# Editing an antibody Fv against a bacterial IS200-like transposase domain

The target, a bacterial protein containing an IS200-like transposase domain: MELDRNQHSVYLLNYHLVMVVKYRRKVINDEISEYLKHRFVVVGQSYGINLQEWNHDIDHVHVLFRATPHTEMAKFLNAYKSSSSRMVKKLFPEIKRQLWKSAFWTQSYCLISTGGAPLEVVKKYIESQGRK

The starting Fv: VH: DVQLQESGPSLVKPSQTLSLTCSVTGDSDYLFLLSWIRKFPGNRLEYMGYVSFFGKTKYNPSLKSRISITRDTSKNQYYLDLNSVTTEDTATYYCANMLMEYWGQGTLVTVSA VL: DIVLTQSPATLSVTPGNSVSLSCRASQSVDSTLHWYQQKSHESPRLLIKAASYRESGIPSRFSGSGSGTDFTLSINSVETEDFGMYFCQQRNSRPRTFGGGTKLEIK

Predicted complex (target, then binder):
């Protein structure tokens, strides 16, 4: 397990994020997943986000990432969900017919910090979610 | 705004490897996937495959293990390698972004002894 | 592989008249069907994405319709700049496949 550092601190801030399509509409294919992943990295750059793992199913994504003590997590997640929702509908308009009232993500998300949990346990959980 | 340009040899001998480069400039938000497409004599188009920003590849099964699509992030370049070519691989080769909104100008590659 | 069959192979039209180009898929592609134009010595140009969404900068005389297996590209009042090849393309199933094309030519 490797720790992160900056000039003034050493830290390990691991997070597990699950985001679900509104009403679990089955819209996420491999190409859309690659776009959503790319957007996550781009938006995350200004928030100190380091993507570790990305998995998807047809209606949700499972993300492992590291953050910094300065990361404004709620702002990052709001920016990412807003930007990715707008852009994915623009780039892949075929999904609009499957979405409920053009809503992509649910309002909620599952965000769990894992500072005390073994990474292997959390990775195994994430992998099992992709098989549902 | 994305600009793509193919480059490489215009003549390749049978059994050799066809190698092409796609040079890209412009907004990276439109280049999370880079595709290769070819147009045969007679106007038949074939989607060859893509490479993602993260290096994930998906290839047309008709090309099996003959195809390799790679990228060099430091040069903003993408590469197509097609092994063991035959005269049936003679085509105009294009690179394009994910939704094929932006295409290169195309480069004709002739496979001939 | 999903086969896309375009008809007719060639369509001759007098400028000012309207035409419809057909694309039929061997199995459902839902609405994930795109239309391209390619003029001589040019790269393909995206006209319509997702069956009916006209790309920015494409004249309103172009429209697309259909879902599932049967798709149509319509051109109202064809202009001389519209002559060339038209291809449909599906992105619903891997690999992505193209139709054989329809050549639109002056009558």
């Amino acid at each position: 397990m490797e720790l992160d550092r900056n000039q003034h601190s050493v830290y390990l801030l691991n997070y597990h994020l699950v985001m679900v399509v509104k009403y679990r509409r089955k819209v996420i294919n491999d190409e859309i997943s690659e776009y959503l992943k790319h957007r996550f990295v781009v938006v995350g750059q200004s928030y100190g986000i380091n993507l570790q793992e990305w998995n998807h199913d047809i209606d949700h994504v499972h993300v492992l990432f590291r953050a910094t003590p300065h990361t404004e997590m709620a702002k990052f997640l709001n920016a990412y969900k807003s930007s990715s929702s707008r852009m994915v509908k623009k780039l892949f308009p075929e999904i609009k017919r499957q979405l409920w009232k053009s809503a992509f993500w649910t309002q909620s998300y599952c965000l769990i910090s894992t500072g005390g949990a073994p990474l292997e346990v959390v990775k195994k959980y994430i992998e099992s979610q992709g098989r549902k | 705004d994305v600009q793509l340009q193919e480059s490489g040899p215009s003549l390749v001998k049978p059994s050799q490897t066809l190698s092409l480069t796609c040079s890209v400039t412009g907004d990276s938000d439109y280049l999370f996937l880079l595709s290769w497409i070819r147009k045969f004599p007679g106007n038949r188009l074939e989607y060859m495959g893509y490479v993602s920003f993260f290096g994930k590849t998906k290839y047309n099964p008709s090309l099996k293990s003959r195809i390799s699509i790679t990228r060099d992030t430091s040069k903003n370049q993408y590469y197509l390698d097609l092994n063991s070519v035959t005269t049936e691989d003679t085509a105009t080769y294009y690179c394009a972004n994910m939704l094929m909104e932006y295409w290169g100008q195309g480069t004709l590659v002739t496979v001939s002894a | 592989d999903i086969v896309l069959t375009q008809s007719p192979a060639t369509l001759s039209v007098t400028p000012g008249n309207s035409v419809s180009l057909s694309c039929r898929a061997s199995q459902s592609v839902d609405s994930t069907l795109h239309w391209y134009q390619q003029k001589s010595h040019e790269s393909p140009r995206l006209l319509i994405k997702a069956a009916s969404y006209r790309e920015s900068g494409i004249p309103s005389r172009f429209s697309g319709s259909g879902s599932g297996t049967d798709f149509t590209l319509s051109i109202n009042s064809v202009e001389t700049e519209d002559f060339g090849m038209y291809f449909c393309q599906q992105r619903n199933s891997r690999p992505r496949t193209f139709g054989g094309g329809t050549k639109l030519e002056i009558k």

The site was mostly helical. One target stretch presented acidic Asp30, Glu31 and Glu34, followed by Tyr35, Lys37, His38 and Val41. Another offered hydrophobic Leu91, Phe92 and Pro93 among charged neighbors. The heavy chain (HC) mainly covered the first, while the light chain (LC) reached both.

All structures here were modeled, so every effect on binding is a prediction rather than a measurement. Residues are numbered sequentially along each chain. Each variant was built on, and compared with, the working design, meaning the best one so far.

## 1. HC S52F/LC T32S/LC Y53D

This combination was disfavored by the calculation. HC Ser52 in CDR-H2 had hydrogen-bonded to target Glu34, whereas Phe could only pack against Glu31 and Glu34. LC Ser32 still contacted target Glu94, but LC Asp53 lost most of the tyrosine's packing on target Pro93. Either loss could have contributed.

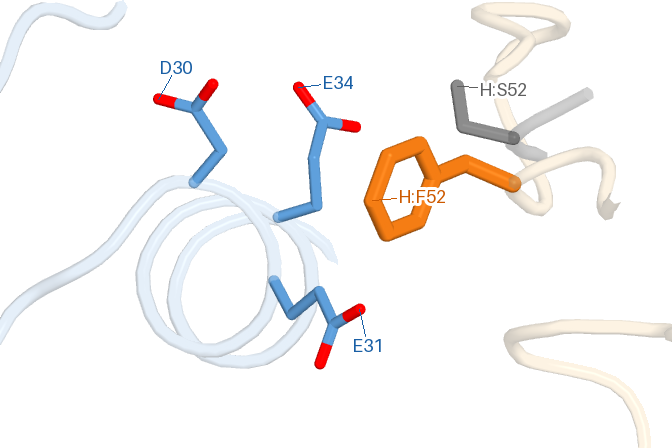
HC S52F near target Asp30, Glu31 and Glu34, with the old side chain gray, the new one orange and the target's residues blue. The close-ups each come from a single predicted structure, whose polar contacts are dashed; the discussion ignores those that don't recur across predictions.

## 2. HC F53N/LC K49V

Predicted binding was reduced. HC position 53 traded aromatic packing on target His38 for a hydrogen bond. In the LC framework, Val49 kept the contact with target Pro93 but could not replace the lysine's hydrogen bond to the target Lys90 backbone. LC Arg91 also lost its salt bridges to target Glu31 and Glu94.

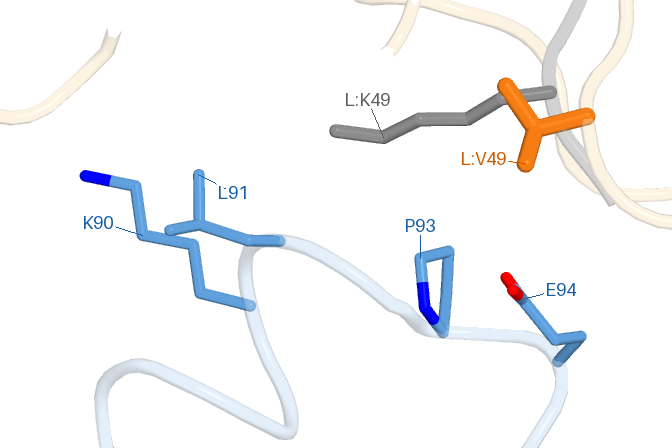
LC K49V beside target Lys90, Leu91, Pro93 and Glu94.

## 3. HC L33G/S52R/F53L

These edits were predicted to be deleterious. HC Arg52 formed a salt bridge with target Glu34, and HC Leu53 still lay against target His38. However, HC Gly33 gave up the leucine's packing on target Glu31 and Glu34, and the new charge pair may not have made up for it.

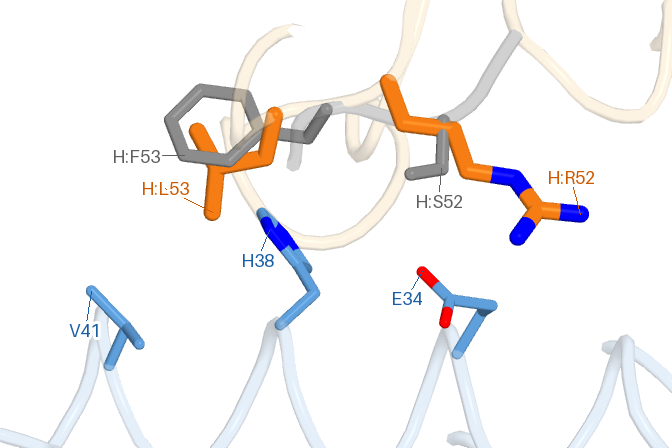
HC S52R/F53L with target Glu34, His38 and Val41.

## 4. LC R96H

This edit was expected to enhance affinity, and it entered the working design. LC Arg96 in CDR-L3 had formed a salt bridge with target Glu31, while His made no lasting target contact. HC Tyr50 now packed against Glu31 and hydrogen-bonded to it, although LC Arg91 lost both its salt bridges. Removing the arginine may have made room for the tyrosine, but similar shifts occurred in variant 1, so the contacts explain the gain only partly.

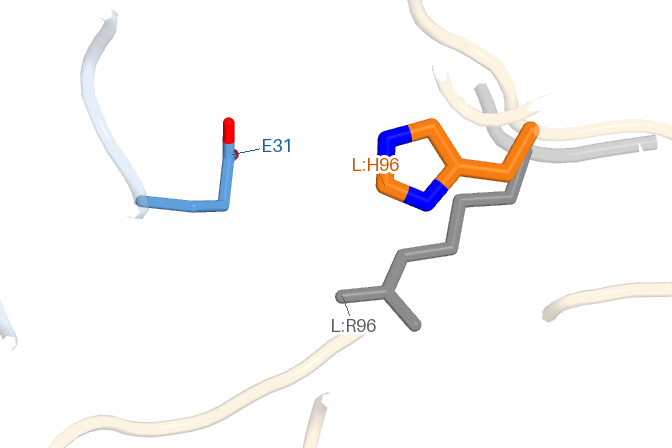
LC R96H and target Glu31.

## 5. HC S28T/LC K49R

The calculation disfavored this pair. HC position 28 only grazed target His38 before and after. LC Arg49 retained the positive charge and the packing on target Pro93, yet lost the hydrogen bond to the target Lys90 backbone, suggesting that lysine's shape mattered. The HC Tyr50 bond to target Glu31 also disappeared.

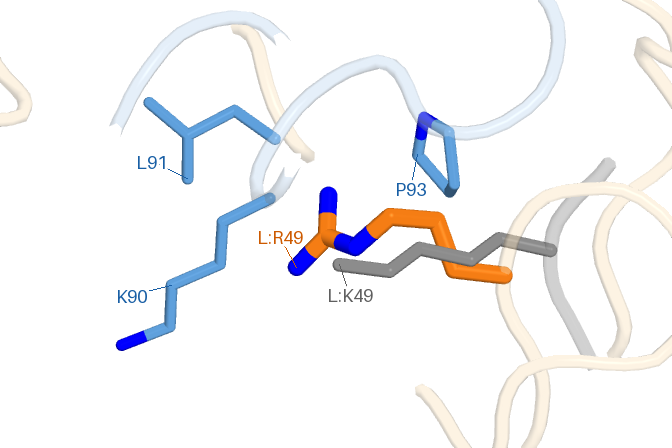
LC K49R next to target Lys90, Leu91 and Pro93.

## 6. HC S52R

On its own, this edit was expected to reduce affinity sharply. HC Ser52 had hydrogen-bonded to target Glu34, and with Arg the complex could not be modeled reliably. The large side chain probably lacked space. In variant 3, where it did reach Glu34, the accompanying HC L33G may have provided some.

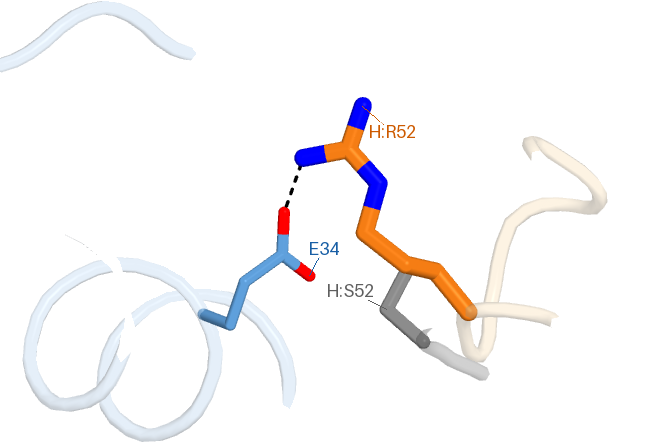
HC S52R beside target Glu34.

## 7. HC S52E

Predicted binding was again greatly reduced, and no dependable binding arrangement emerged. Glu would put a longer, negative side chain where serine had bonded to the acidic target Glu34. With both charges disfavored here, small size and a hydroxyl seemed to be what suited the position.

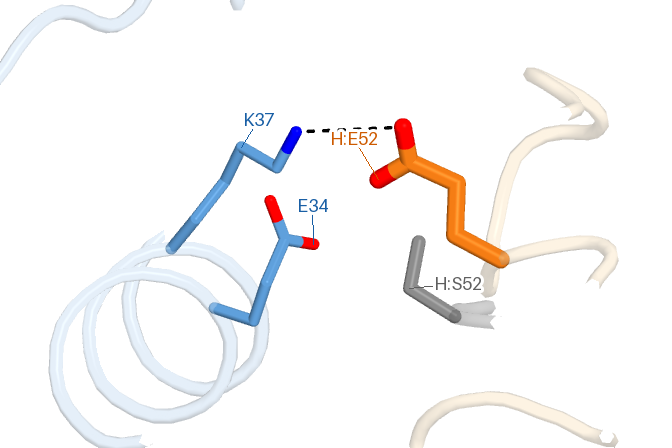
HC S52E with target Glu34 and Lys37.

## 8. HC Y50K/HC F54D/LC S31K

This set was strongly disfavored by the calculation. HC Lys50 lost the tyrosine's hold on target Glu31 despite its complementary charge. HC Asp54 gained a salt bridge to target Lys37 but surrendered the ring's packing on Lys37, His38 and Val41. LC Lys31 remained peripheral, near target Arg97. The binder shifted on the target, plausibly because two aromatic supports had gone.

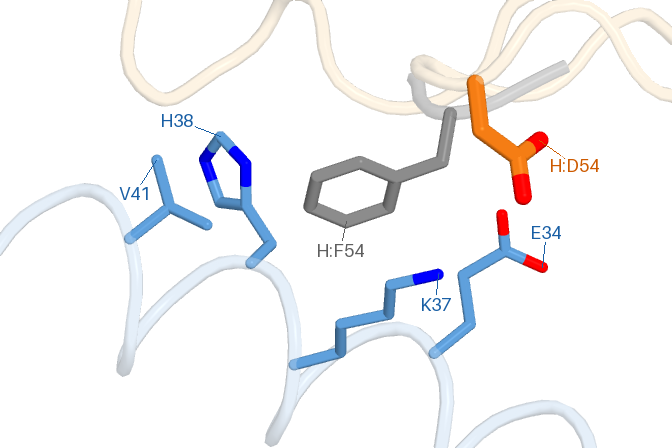
HC F54D among target Glu34, Lys37, His38 and Val41.

## 9. HC Y30V/F32G

The pair was predicted to be highly deleterious. In CDR-H1, Tyr30 had rested on target Leu91, and Phe32 had spanned target Glu34, Tyr35, His38 and Phe92. Without these rings, no trustworthy complex was obtained. Gly32 probably left the larger gap, though the edits were not tested separately.

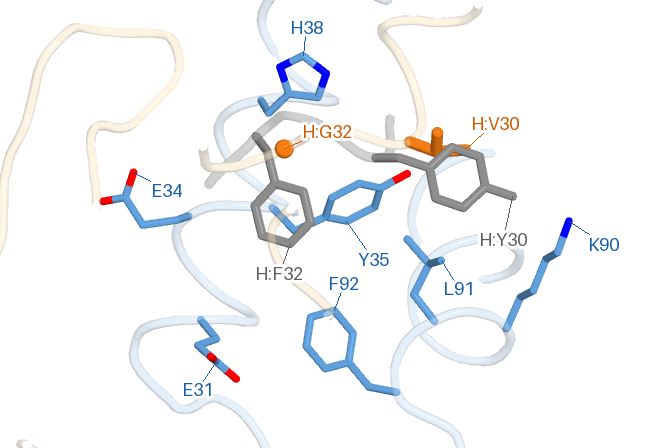
HC Y30V/F32G with target Glu31, Glu34, Tyr35, His38, Lys90, Leu91 and Phe92.

## 10. HC F54Y/LC T32K/LC K49V

These edits were expected to reduce affinity. HC Tyr54 preserved its packing and added a hydrogen bond to target His38, but neighboring HC Phe53 lost contact with that histidine. LC Lys32 lay against target Glu94 without forming a salt bridge. LC Val49 again lacked the bond to the target Lys90 backbone, a loss shared by every variant edited there.

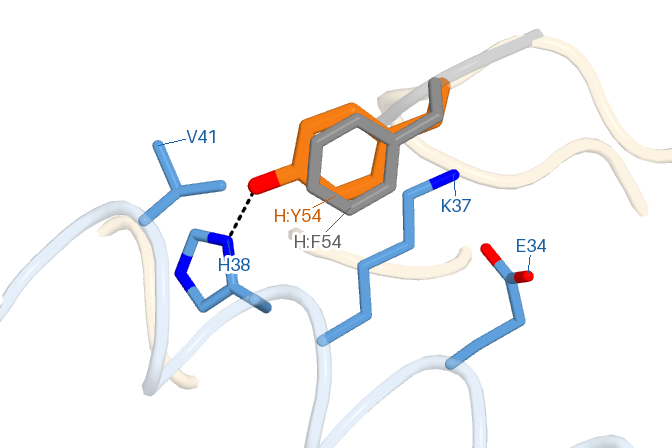
HC F54Y near target Glu34, Lys37, His38 and Val41.

## 11. LC S31T

Predicted binding was essentially unchanged, so the working design kept serine. LC Ser31 in CDR-L1 had only brushed target Glu94 and Arg97. Thr, with its extra methyl, packed on Arg97, but this contact apparently added little.

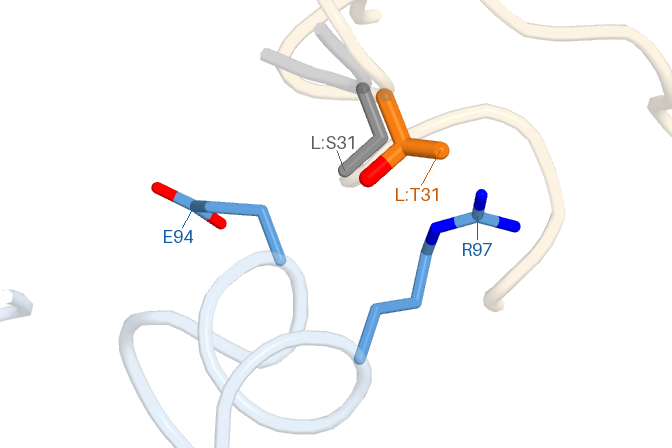
LC S31T beside target Glu94 and Arg97.

## 12. HC F32W/F53Y

The calculation favored this pair, and both edits were carried forward. HC Trp32 kept the contacts with target Glu34, Tyr35, His38 and Phe92 and also reached Leu91. HC Tyr53 packed on His38 as Phe had. The larger indole probably filled the space between the two target stretches better, although its contribution was not isolated.

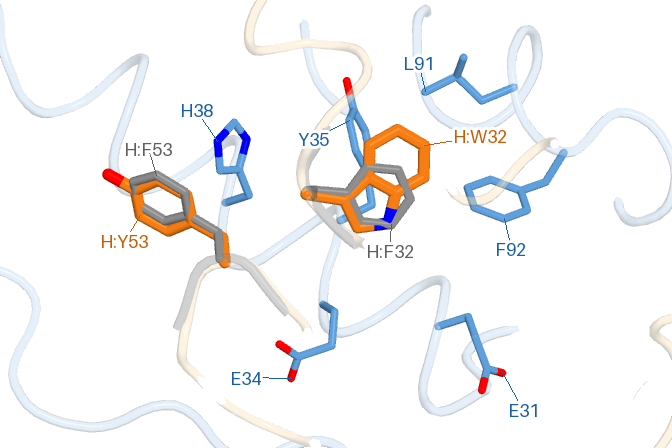
HC F32W/F53Y with target Glu31, Glu34, Tyr35, His38, Leu91 and Phe92.

## 13. HC L99Y/LC T32I/LC R94Q

Predicted binding was improved, and all three edits joined the working design. In CDR-H3, Leu99 had contacted target Leu91 and Phe92, while Tyr stretched from Phe92 to Glu31. LC Ile32 still packed on target Glu94. LC Gln94 gave up salt bridges to target Asp30 and Glu31, while HC Lys56 and Lys58 gained packing on Asp30. HC Asp29 exchanged its salt bridge to target Arg39 for a backbone hydrogen bond with His38. The rearranged packing may have outweighed the lost charge pairs.

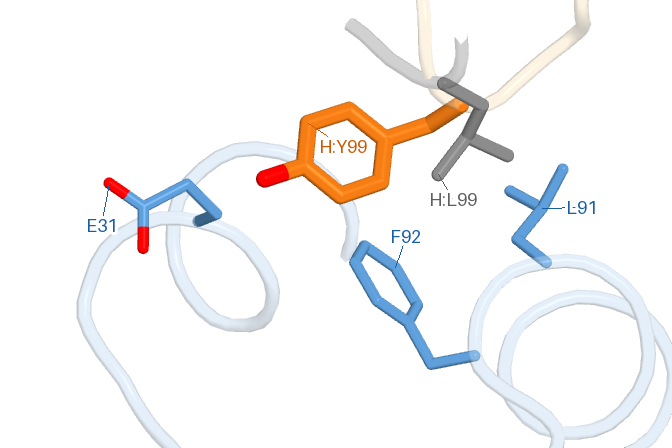
HC L99Y near target Glu31, Leu91 and Phe92.

## 14. HC E101G/LC D30R

This pair was predicted to be beneficial and was kept. HC position 101 made no steady target contact either way, and LC Arg30 just reached target Gln98, where Asp had made no contact. HC Trp32 regained packing on target Leu91, lost in variant 13. These small changes do not clearly explain the result, which may reflect loop shape or overall charge.

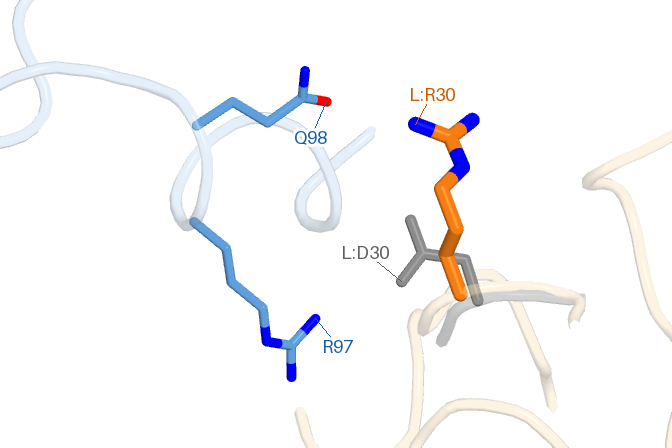
LC D30R beside target Arg97 and Gln98.

## The resulting design

Variant 14 was the best overall, with a confidently modeled interface and predicted binding far better than at the start. It carried HC F32W/F53Y/L99Y/E101G and LC D30R/T32I/R94Q/R96H.

Its sequence: VH: DVQLQESGPSLVKPSQTLSLTCSVTGDSDYLWLLSWIRKFPGNRLEYMGYVSYFGKTKYNPSLKSRISITRDTSKNQYYLDLNSVTTEDTATYYCANMYMGYWGQGTLVTVSA VL: DIVLTQSPATLSVTPGNSVSLSCRASQSVRSILHWYQQKSHESPRLLIKAASYRESGIPSRFSGSGSGTDFTLSINSVETEDFGMYFCQQRNSQPHTFGGGTKLEIK

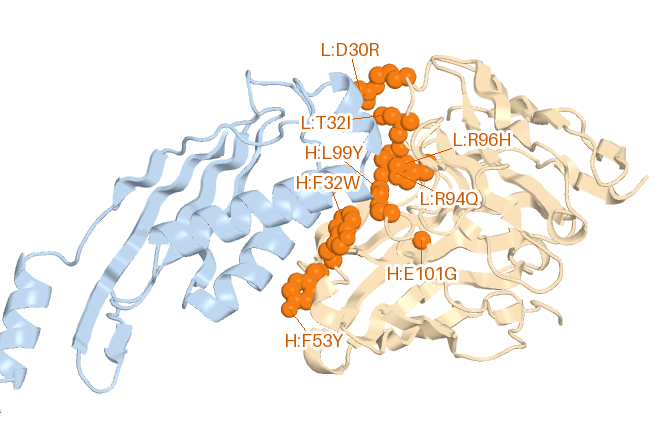
The whole final complex, with the target pale blue, the binder pale orange and side chains that differ from the start as orange spheres.

## What this target wants

The predictions favor an aromatic core. That means a large ring at HC 32 spanning target Tyr35, His38, Leu91 and Phe92, rings at HC 53 and 54 against the His38 region, and tyrosines at HC 50 and 99 beside target Glu31.

They also favor specific polar contacts: a small serine at HC 52 for target Glu34 and, less certainly, lysine at LC 49 for the target Lys90 backbone. HC Lys56 and Lys58 paired with the target's acidic edge, while LC Tyr53 covered target Pro93.

Avoid bulky or charged residues at HC 52, and avoid trading the core rings for small or charged side chains. Salt bridges alone were a poor guide, since the calculation favored designs that gave up the arginines at LC 94 and 96 and disfavored those that gained a charge pair at the expense of packing.